The target was a retrotransposon gag domain-containing protein from Sesamum, of which the sequence used here may be a single domain. Its site was a mostly helical surface, flanked by loop residues, that mixed charged, polar and hydrophobic side chains.

Target sequence: MADELPLNLKEPNLPKYDGTTDPQEHLSCFENIALLHRYTAGVKCRVFVNTFTRLAQQWFNQLPSGSIRSFGEFWSLFLHHFASSK

Starting design, a 79-residue minibinder: PSPEEMRRRRKRNADQIMNQFYALRREIERDPSLREEYLEELYQRIAVIDHLLSSEYVSEETRERLRRAKEEAERLAAQ

Structure prediction before any mutation:
Amino acid sequence: MADELPLNLKEPNLPKYDGTTDPQEHLSCFENIALLHRYTAGVKCRVFVNTFTRLAQQWFNQLPSGSIRSFGEFWSLFLHHFASSK
Amino acid sequence: PSPEEMRRRRKRNADQIMNQFYALRREIERDPSLREEYLEELYQRIAVIDHLLSSEYVSEETRERLRRAKEEAERLAAQ
């Protein structure tokens, strides 16, 4: 079984997120692209994960299976972890 | 990053999210049928605005702009 998601949707040139830069900026850029391409909520989650490298990938891999039920919940967890408290 | 850099970043973030909302609003004003298609996008922007409003690095001037944009987005979503 392949470790990667099927690539039925060809993603445009999406910036990667390595866990060290401004996560709000990354989310904003992703949301612009998602709006342009009219991603559904399920597609948004999968494509957003595909932007992760290094520390962001490690963080995602540590999340409990099934812990994310919606993109709204996903971005909240993402910002909580990578954005400093203030 | 320094507090000054954080303040610049949060202002940039705020400007970006408000511009995204205003673009959505303009599209809906031109074609009201798009409102239902954009409801999820509206609620997502409202939630990002709320996250920004929780930051200590957002100036009071920028907070007021964000609150107004949030109120407009909420009205539009509730139509």

The binder's first helix lay along target Asp22, Gln24, Glu25 and Ser28, while its second faced target Glu31, Lys44, Phe71, Trp75 and Leu79. All structures and binding effects described here were computed, not measured. Each step made substitutions in the binder and was compared with the baseline, the best design up to that point.

## Step 1: Positions 6 and 45

Changing methionine 6 to leucine and arginine 45 to lysine made predicted binding much stronger. Lys45 kept the salt bridge to target Glu31, and Leu6 lost a glancing contact with target Lys86. Binder Glu40 settled against target Ala41, while contacts elsewhere with target Asn32, Phe71 and Trp75 were lost. These shifts did not readily explain the gain. Both substitutions entered the baseline.

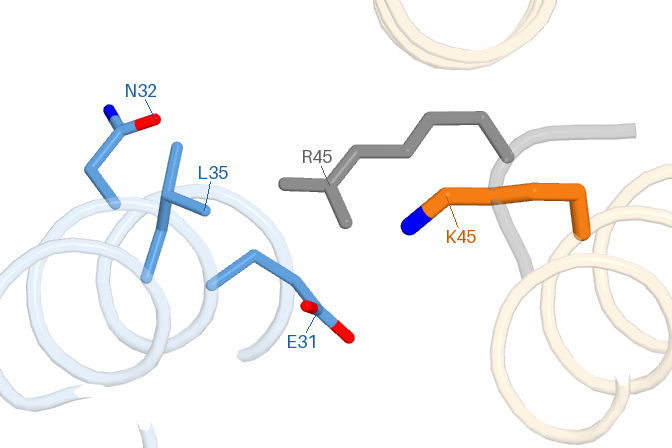
Arginine 45 to lysine near target Glu31, Asn32 and Leu35, with the old side chain gray, the new one orange and target residues blue. The close-ups each come from a single predicted structure, whose polar contacts are dashed; the text follows the consensus of the predictions, so the two can differ.

## Step 2: Positions 13, 20, 44 and 45

Asparagine 13 to arginine, glutamine 20 to lysine, glutamine 44 to phenylalanine and lysine 45 to arginine together ranked far worse. The variant could not be placed reliably on the target. In the baseline, Asn13 hydrogen-bonded to target Asp22 and Gln24, Gln20 to target Ser28, and Gln44 to target Glu31 and Lys44. Disturbing both helices at once may have cost too much.

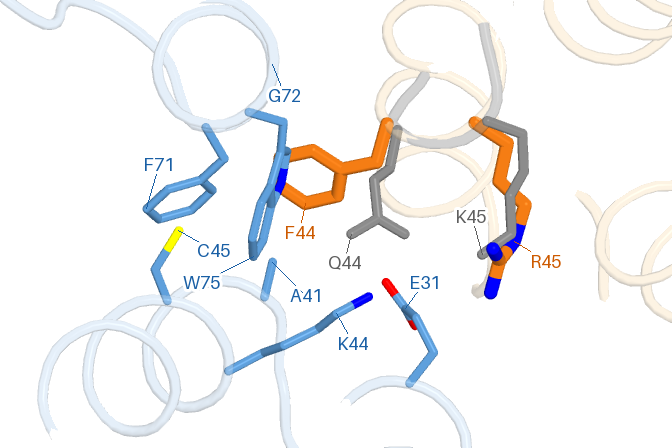
Glutamine 44 to phenylalanine and lysine 45 to arginine, overlaid on the baseline pose near target Glu31, Lys44 and Trp75.

## Step 3: Positions 20, 41, 52 and 56

Glutamine 20 to lysine, glutamate 41 to aspartate, leucine 52 to alanine and glutamate 56 to leucine gave a much poorer predicted binder. No dependable pose emerged. Shorter side chains may have lost Glu41's salt bridge to target Lys44 and Leu52's packing against target Gln24, and Gln20's hydrogen bond was again at risk.

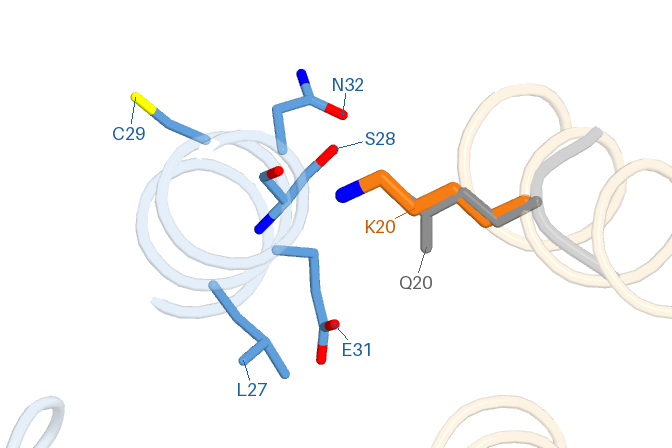
Glutamine 20 to lysine, overlaid on the baseline pose near target Ser28, Glu31 and Asn32.

## Step 4: Positions 16 and 20

Glutamine 16 to glutamate with glutamine 20 to methionine was predicted to be severely damaging. The binding mode became uncertain. Gln16 had hydrogen-bonded to target Glu25, which would tend to repel a glutamate, and methionine offered a poor replacement for the amide that bonded to target Ser28.

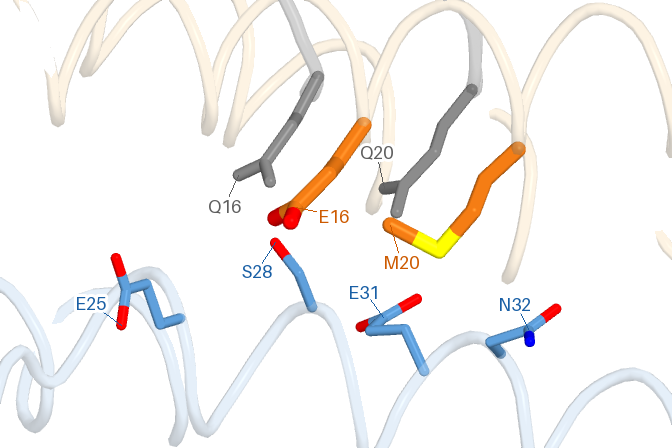
Glutamine 16 to glutamate and glutamine 20 to methionine near target Glu25, Ser28 and Asn32.

## Step 5: Positions 10 and 13

With arginine 10 to lysine and asparagine 13 to arginine, predicted binding was far weaker. Both original residues had engaged target Asp22, Arg10 through a salt bridge. Lysine preserves the charge but lacks arginine's broad hydrogen-bonding group. Without a reliable pose, the two effects could not be separated.

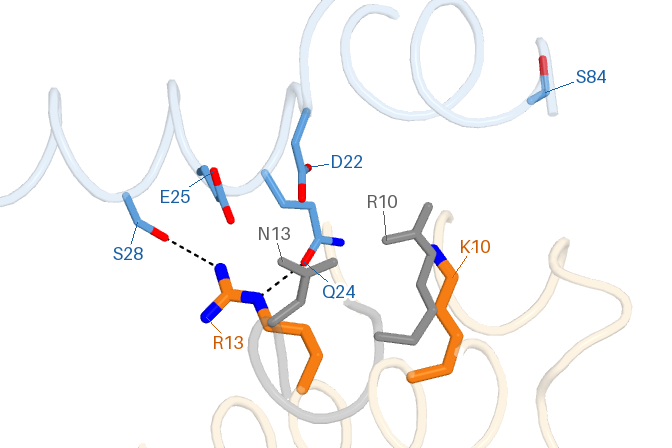
Arginine 10 to lysine and asparagine 13 to arginine near target Asp22, Gln24 and Ser28.

## Step 6: Positions 44 and 57

Glutamine 44 to methionine and tyrosine 57 to glutamine were together predicted to destabilize the complex greatly. Its geometry was left unresolved. Methionine might preserve Gln44's packing on target Trp75, but hardly its hydrogen bonds to target Glu31 and Lys44. The loop also gave up the ring that had rested on target Lys86.

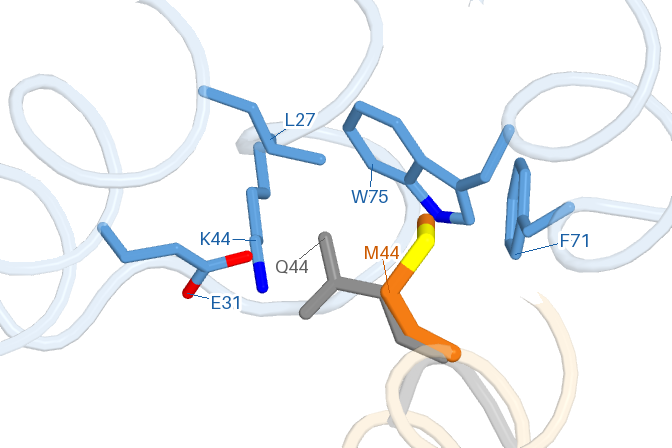
Glutamine 44 to methionine, overlaid on the baseline pose near target Glu31, Lys44 and Trp75.

## Step 7: Positions 44 and 51

The variant carrying glutamine 44 to tryptophan and histidine 51 to isoleucine ranked much worse. It found no convincing position on the target. His51 had lain against target Leu79 and Gln44 beside target Trp75, so hydrophobic replacements looked plausible. A bulky indole, however, probably suited Gln44's charged partners poorly.

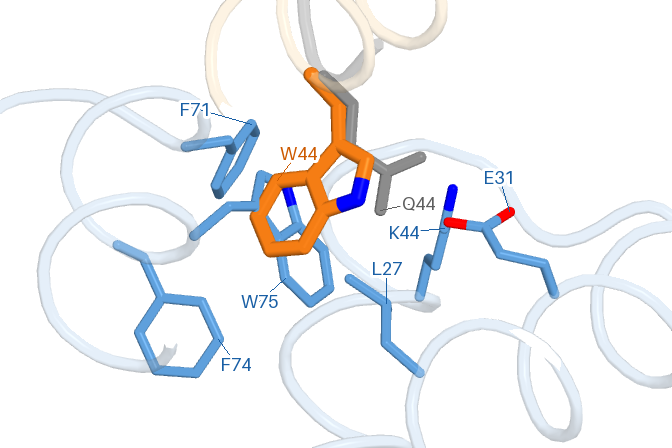
Glutamine 44 to tryptophan, overlaid on the baseline pose near target Glu31, Phe71 and Trp75.

## Step 8: Positions 9 and 10

Arginine 9 to lysine with arginine 10 to leucine weakened predicted binding sharply. The docking was unreliable. Arg9 had only grazed target Asp22, whereas Arg10 formed a salt bridge with it, so the uncharged leucine was the likelier cause.

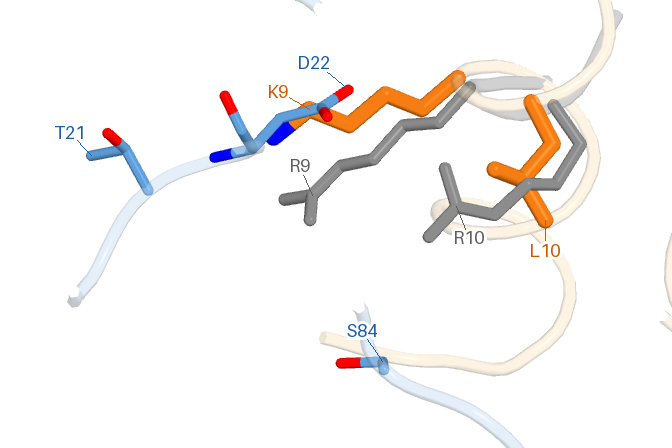
Arginine 9 to lysine and arginine 10 to leucine, overlaid on the baseline pose near target Thr21, Asp22 and Ser84.

## Step 9: Positions 10 and 51

A far poorer predicted binder resulted from arginine 10 to leucine and histidine 51 to tyrosine. No trustworthy complex was obtained. Leu10 again could not form a salt bridge with target Asp22, which left the effect of a larger ring beside target Leu79 unclear.

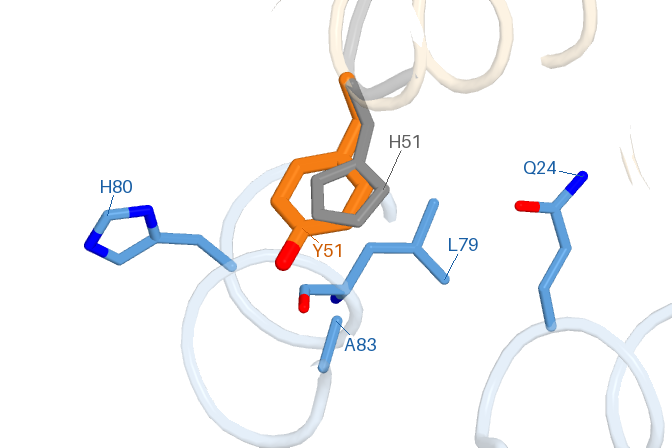
Histidine 51 to tyrosine, overlaid on the baseline pose near target Gln24, Leu79 and His80.

## Step 10: Positions 9, 13, 44 and 51

Arginine 9 to methionine, asparagine 13 to phenylalanine, glutamine 44 to phenylalanine and histidine 51 to phenylalanine were collectively predicted to be highly damaging. The pose was indeterminate. Phenylalanine could not supply the side-chain hydrogen bonds of Asn13 or Gln44, and added hydrophobic surface apparently did not compensate.

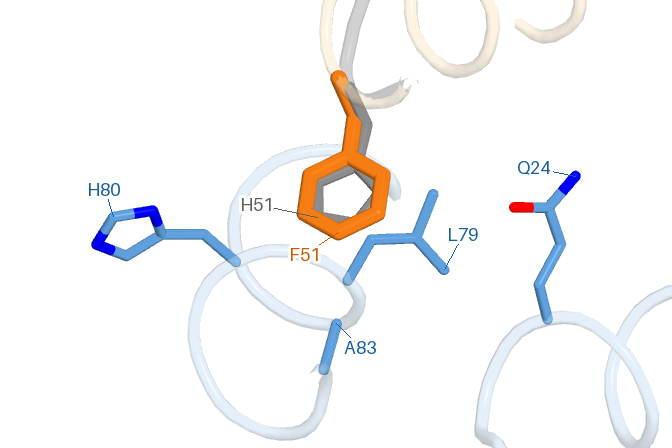
Histidine 51 to phenylalanine, overlaid on the baseline pose near target Gln24, Leu79 and Ala83.

## Step 11: Positions 20 and 40

Glutamine 20 to serine with glutamate 40 to aspartate ranked far worse. Both side chains became shorter, and both lost touch with the target, suggesting that reach mattered. The hydrogen bond to target Ser28 and the packing on target Ala41 disappeared. Binder Gln44 also released target Lys44, and binder Leu52 left target Gln24.

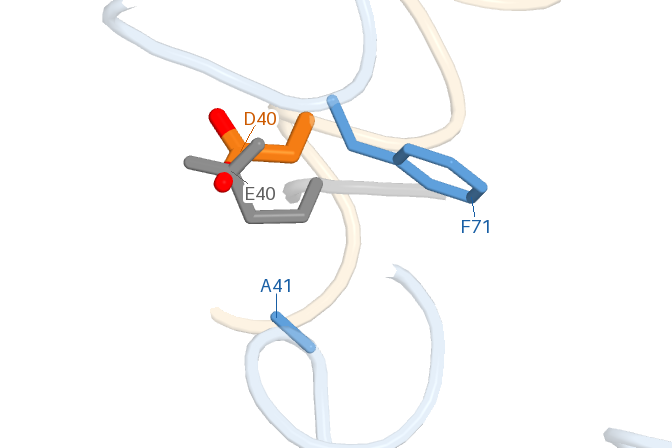
Glutamate 40 to aspartate near target Ala41 and Phe71.

## Step 12: Positions 13 and 51

Asparagine 13 to arginine with histidine 51 to asparagine was predicted to stabilize the complex greatly. Arg13 gave up target Asp22 but hydrogen-bonded to target Gln24, lay against Ser28 and reached Glu31 to form a salt bridge. Asn51 stayed against target Leu79 and added a hydrogen bond to Gln24.

Binder Ala47 regained target Trp75, and an unfavorable approach of binder Glu41 to target Glu31 vanished, although binder Lys45 lost its salt bridge and Leu52 its packing. Arg13 had also appeared in steps 2 and 5, so its value probably depended on the accompanying substitutions. This pair joined the baseline.

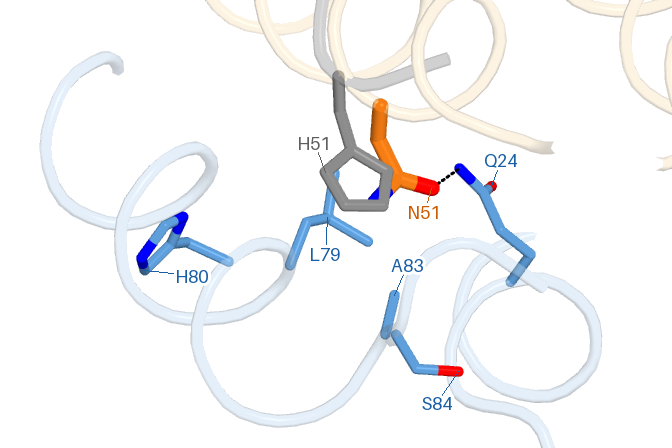
Histidine 51 to asparagine near target Gln24, Leu79 and Ser84.

## Step 13: Positions 6, 36, 63 and 73

Leucine 6 to methionine, glutamate 36 to arginine, arginine 63 to lysine and alanine 73 to isoleucine gave a better predicted binder. Met6 brushed target Asp22 and Lys86, where leucine had brushed only Asp22, and the other positions made no lasting target contact. New hydrogen bonds linked binder Gln20 to target Glu31 and binder Asn51 to the backbone of target Ser84, suggesting an indirect effect. All four were carried forward.

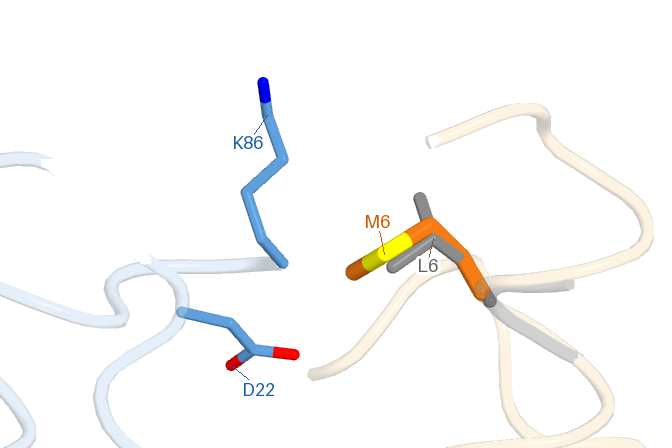
Leucine 6 to methionine near target Asp22 and Lys86.

## Step 14: Positions 9, 40, 44 and 54

Predicted binding became much weaker with arginine 9 to isoleucine, glutamate 40 to glutamine, glutamine 44 to valine and serine 54 to alanine. No clear binding mode remained. Arg9 by now formed a salt bridge with target Asp22, which isoleucine could not maintain, and valine lacked the amide that Gln44 presented to target Glu31 and Lys44.

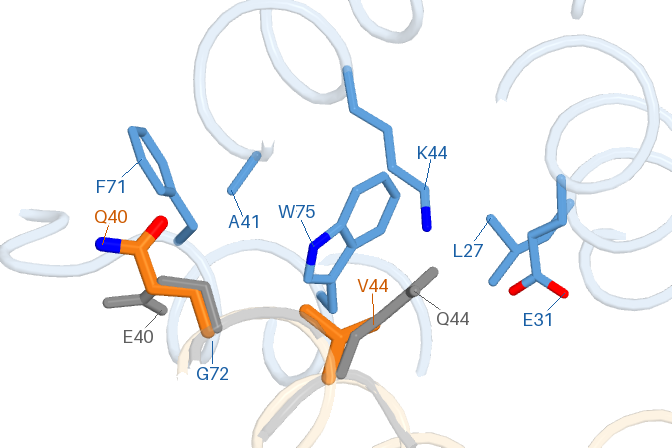
Glutamate 40 to glutamine and glutamine 44 to valine, overlaid on the baseline pose near target Ala41, Lys44 and Trp75.

## Step 15: Positions 6, 9, 13 and 55

Methionine 6 to glutamine, arginine 9 to methionine, arginine 13 to lysine and serine 55 to asparagine ranked far below the baseline. The placement was doubtful. Position 9 again lost its charge, lysine may not have spanned target Gln24 and Glu31 as Arg13 did, and Ser55's hydrogen bond to the backbone of target Lys86 was at risk.

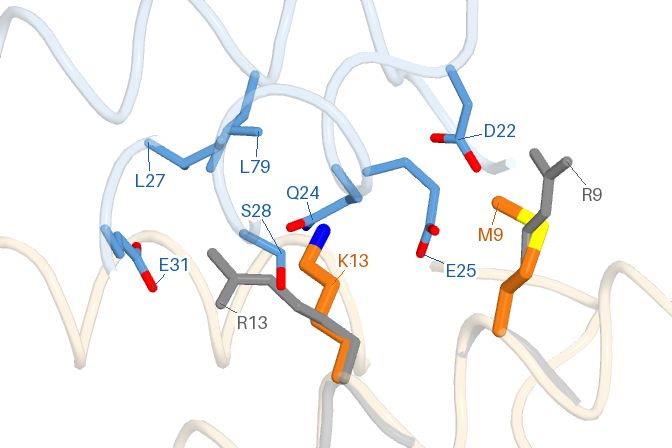
Arginine 9 to methionine and arginine 13 to lysine, overlaid on the baseline pose near target Asp22, Gln24 and Glu31.

## Step 16: Positions 10 and 47

Arginine 10 to lysine with alanine 47 to proline was predicted to be very damaging. The complex could not be modelled with confidence. Arg10 had linked target Asp22, Gln24 and the backbone of Lys86, a difficult task for lysine. Proline probably distorted the second helix where Ala47 fitted against target Trp75 and Ser76.

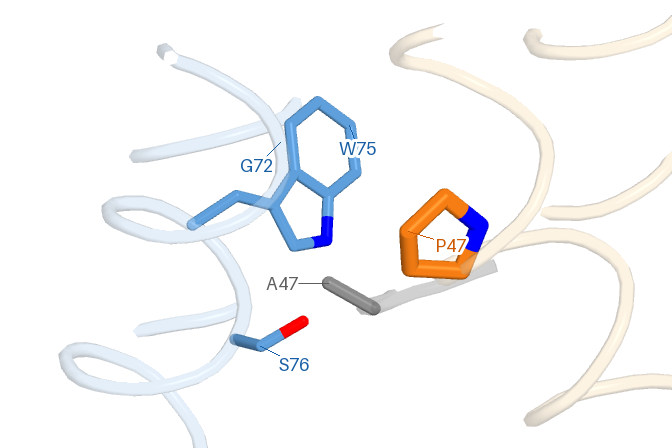
Alanine 47 to proline near target Gly72, Trp75 and Ser76.

## Step 17: Positions 13, 20, 44 and 54

Arginine 13 to asparagine, glutamine 20 to glutamate, glutamine 44 to phenylalanine and serine 54 to lysine made a much poorer predicted binder. Its orientation was uncertain. Arg13, Gln20 and Gln44 had all engaged target Glu31. Replacing them probably dismantled that network while bringing a repulsive negative charge close by.

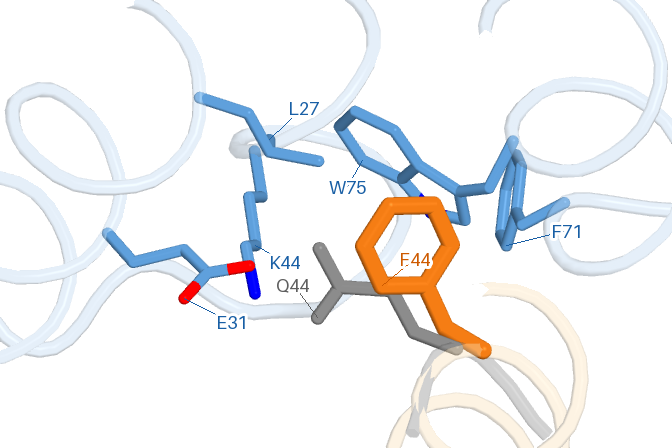
Glutamine 44 to phenylalanine, overlaid on the baseline pose near target Glu31, Lys44 and Trp75.

## What the predictions favored

The best design was that of step 13, which ranked far better than the start and had a confidently predicted interface. It differed from the start at Arg13, Arg36, Lys45, Asn51, Lys63 and Ile73.

Final design: PSPEEMRRRRKRRADQIMNQFYALRREIERDPSLRREYLEELYQKIAVIDNLLSSEYVSEETKERLRRAKEEIERLAAQ

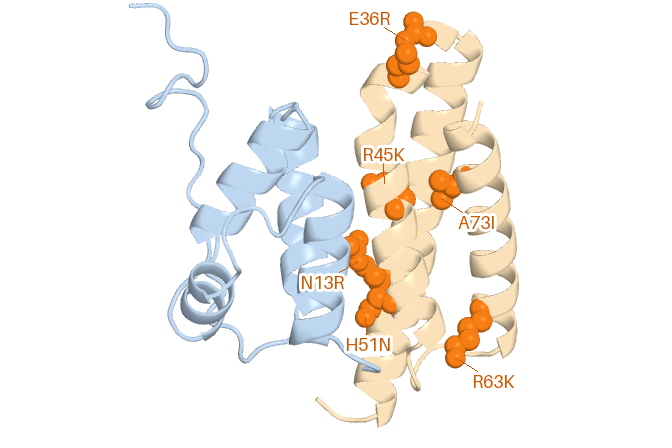
The final complex, with the target pale blue, the binder pale orange and side chains that differ from the start as orange spheres.

Because substitutions were always combined, the preferences of individual positions remained inferences. On the binder's first helix, the predictions favored long, positively charged side chains facing the target's acids: Arg9 and Arg10 at Asp22, Arg12 at Glu25 and Arg13 at Glu31. Neutral amides complemented them, with Gln16 bonding to target Ser28 and Asn32, and Gln20 to target Glu31.

On the second helix, they favored side chains that both packed and hydrogen-bonded, namely Gln44 among target Glu31, Lys44 and Trp75, and Asn51 among target Gln24, Leu79 and Ser84. Glu40 reached target Ala41 and Phe71, Glu41 paired with target Lys44, and the small Ala47 fitted against target Trp75. In the loop, Ser55, Glu56 and Tyr57 held target Ser85 and Lys86.

The changes to avoid, on these predictions, were hydrophobic replacements at binder positions 44 and 51, loss of arginine at 10 or of positive charge at 9, acids at 16 or 20, shortened side chains at 20 and 40, and proline at 47.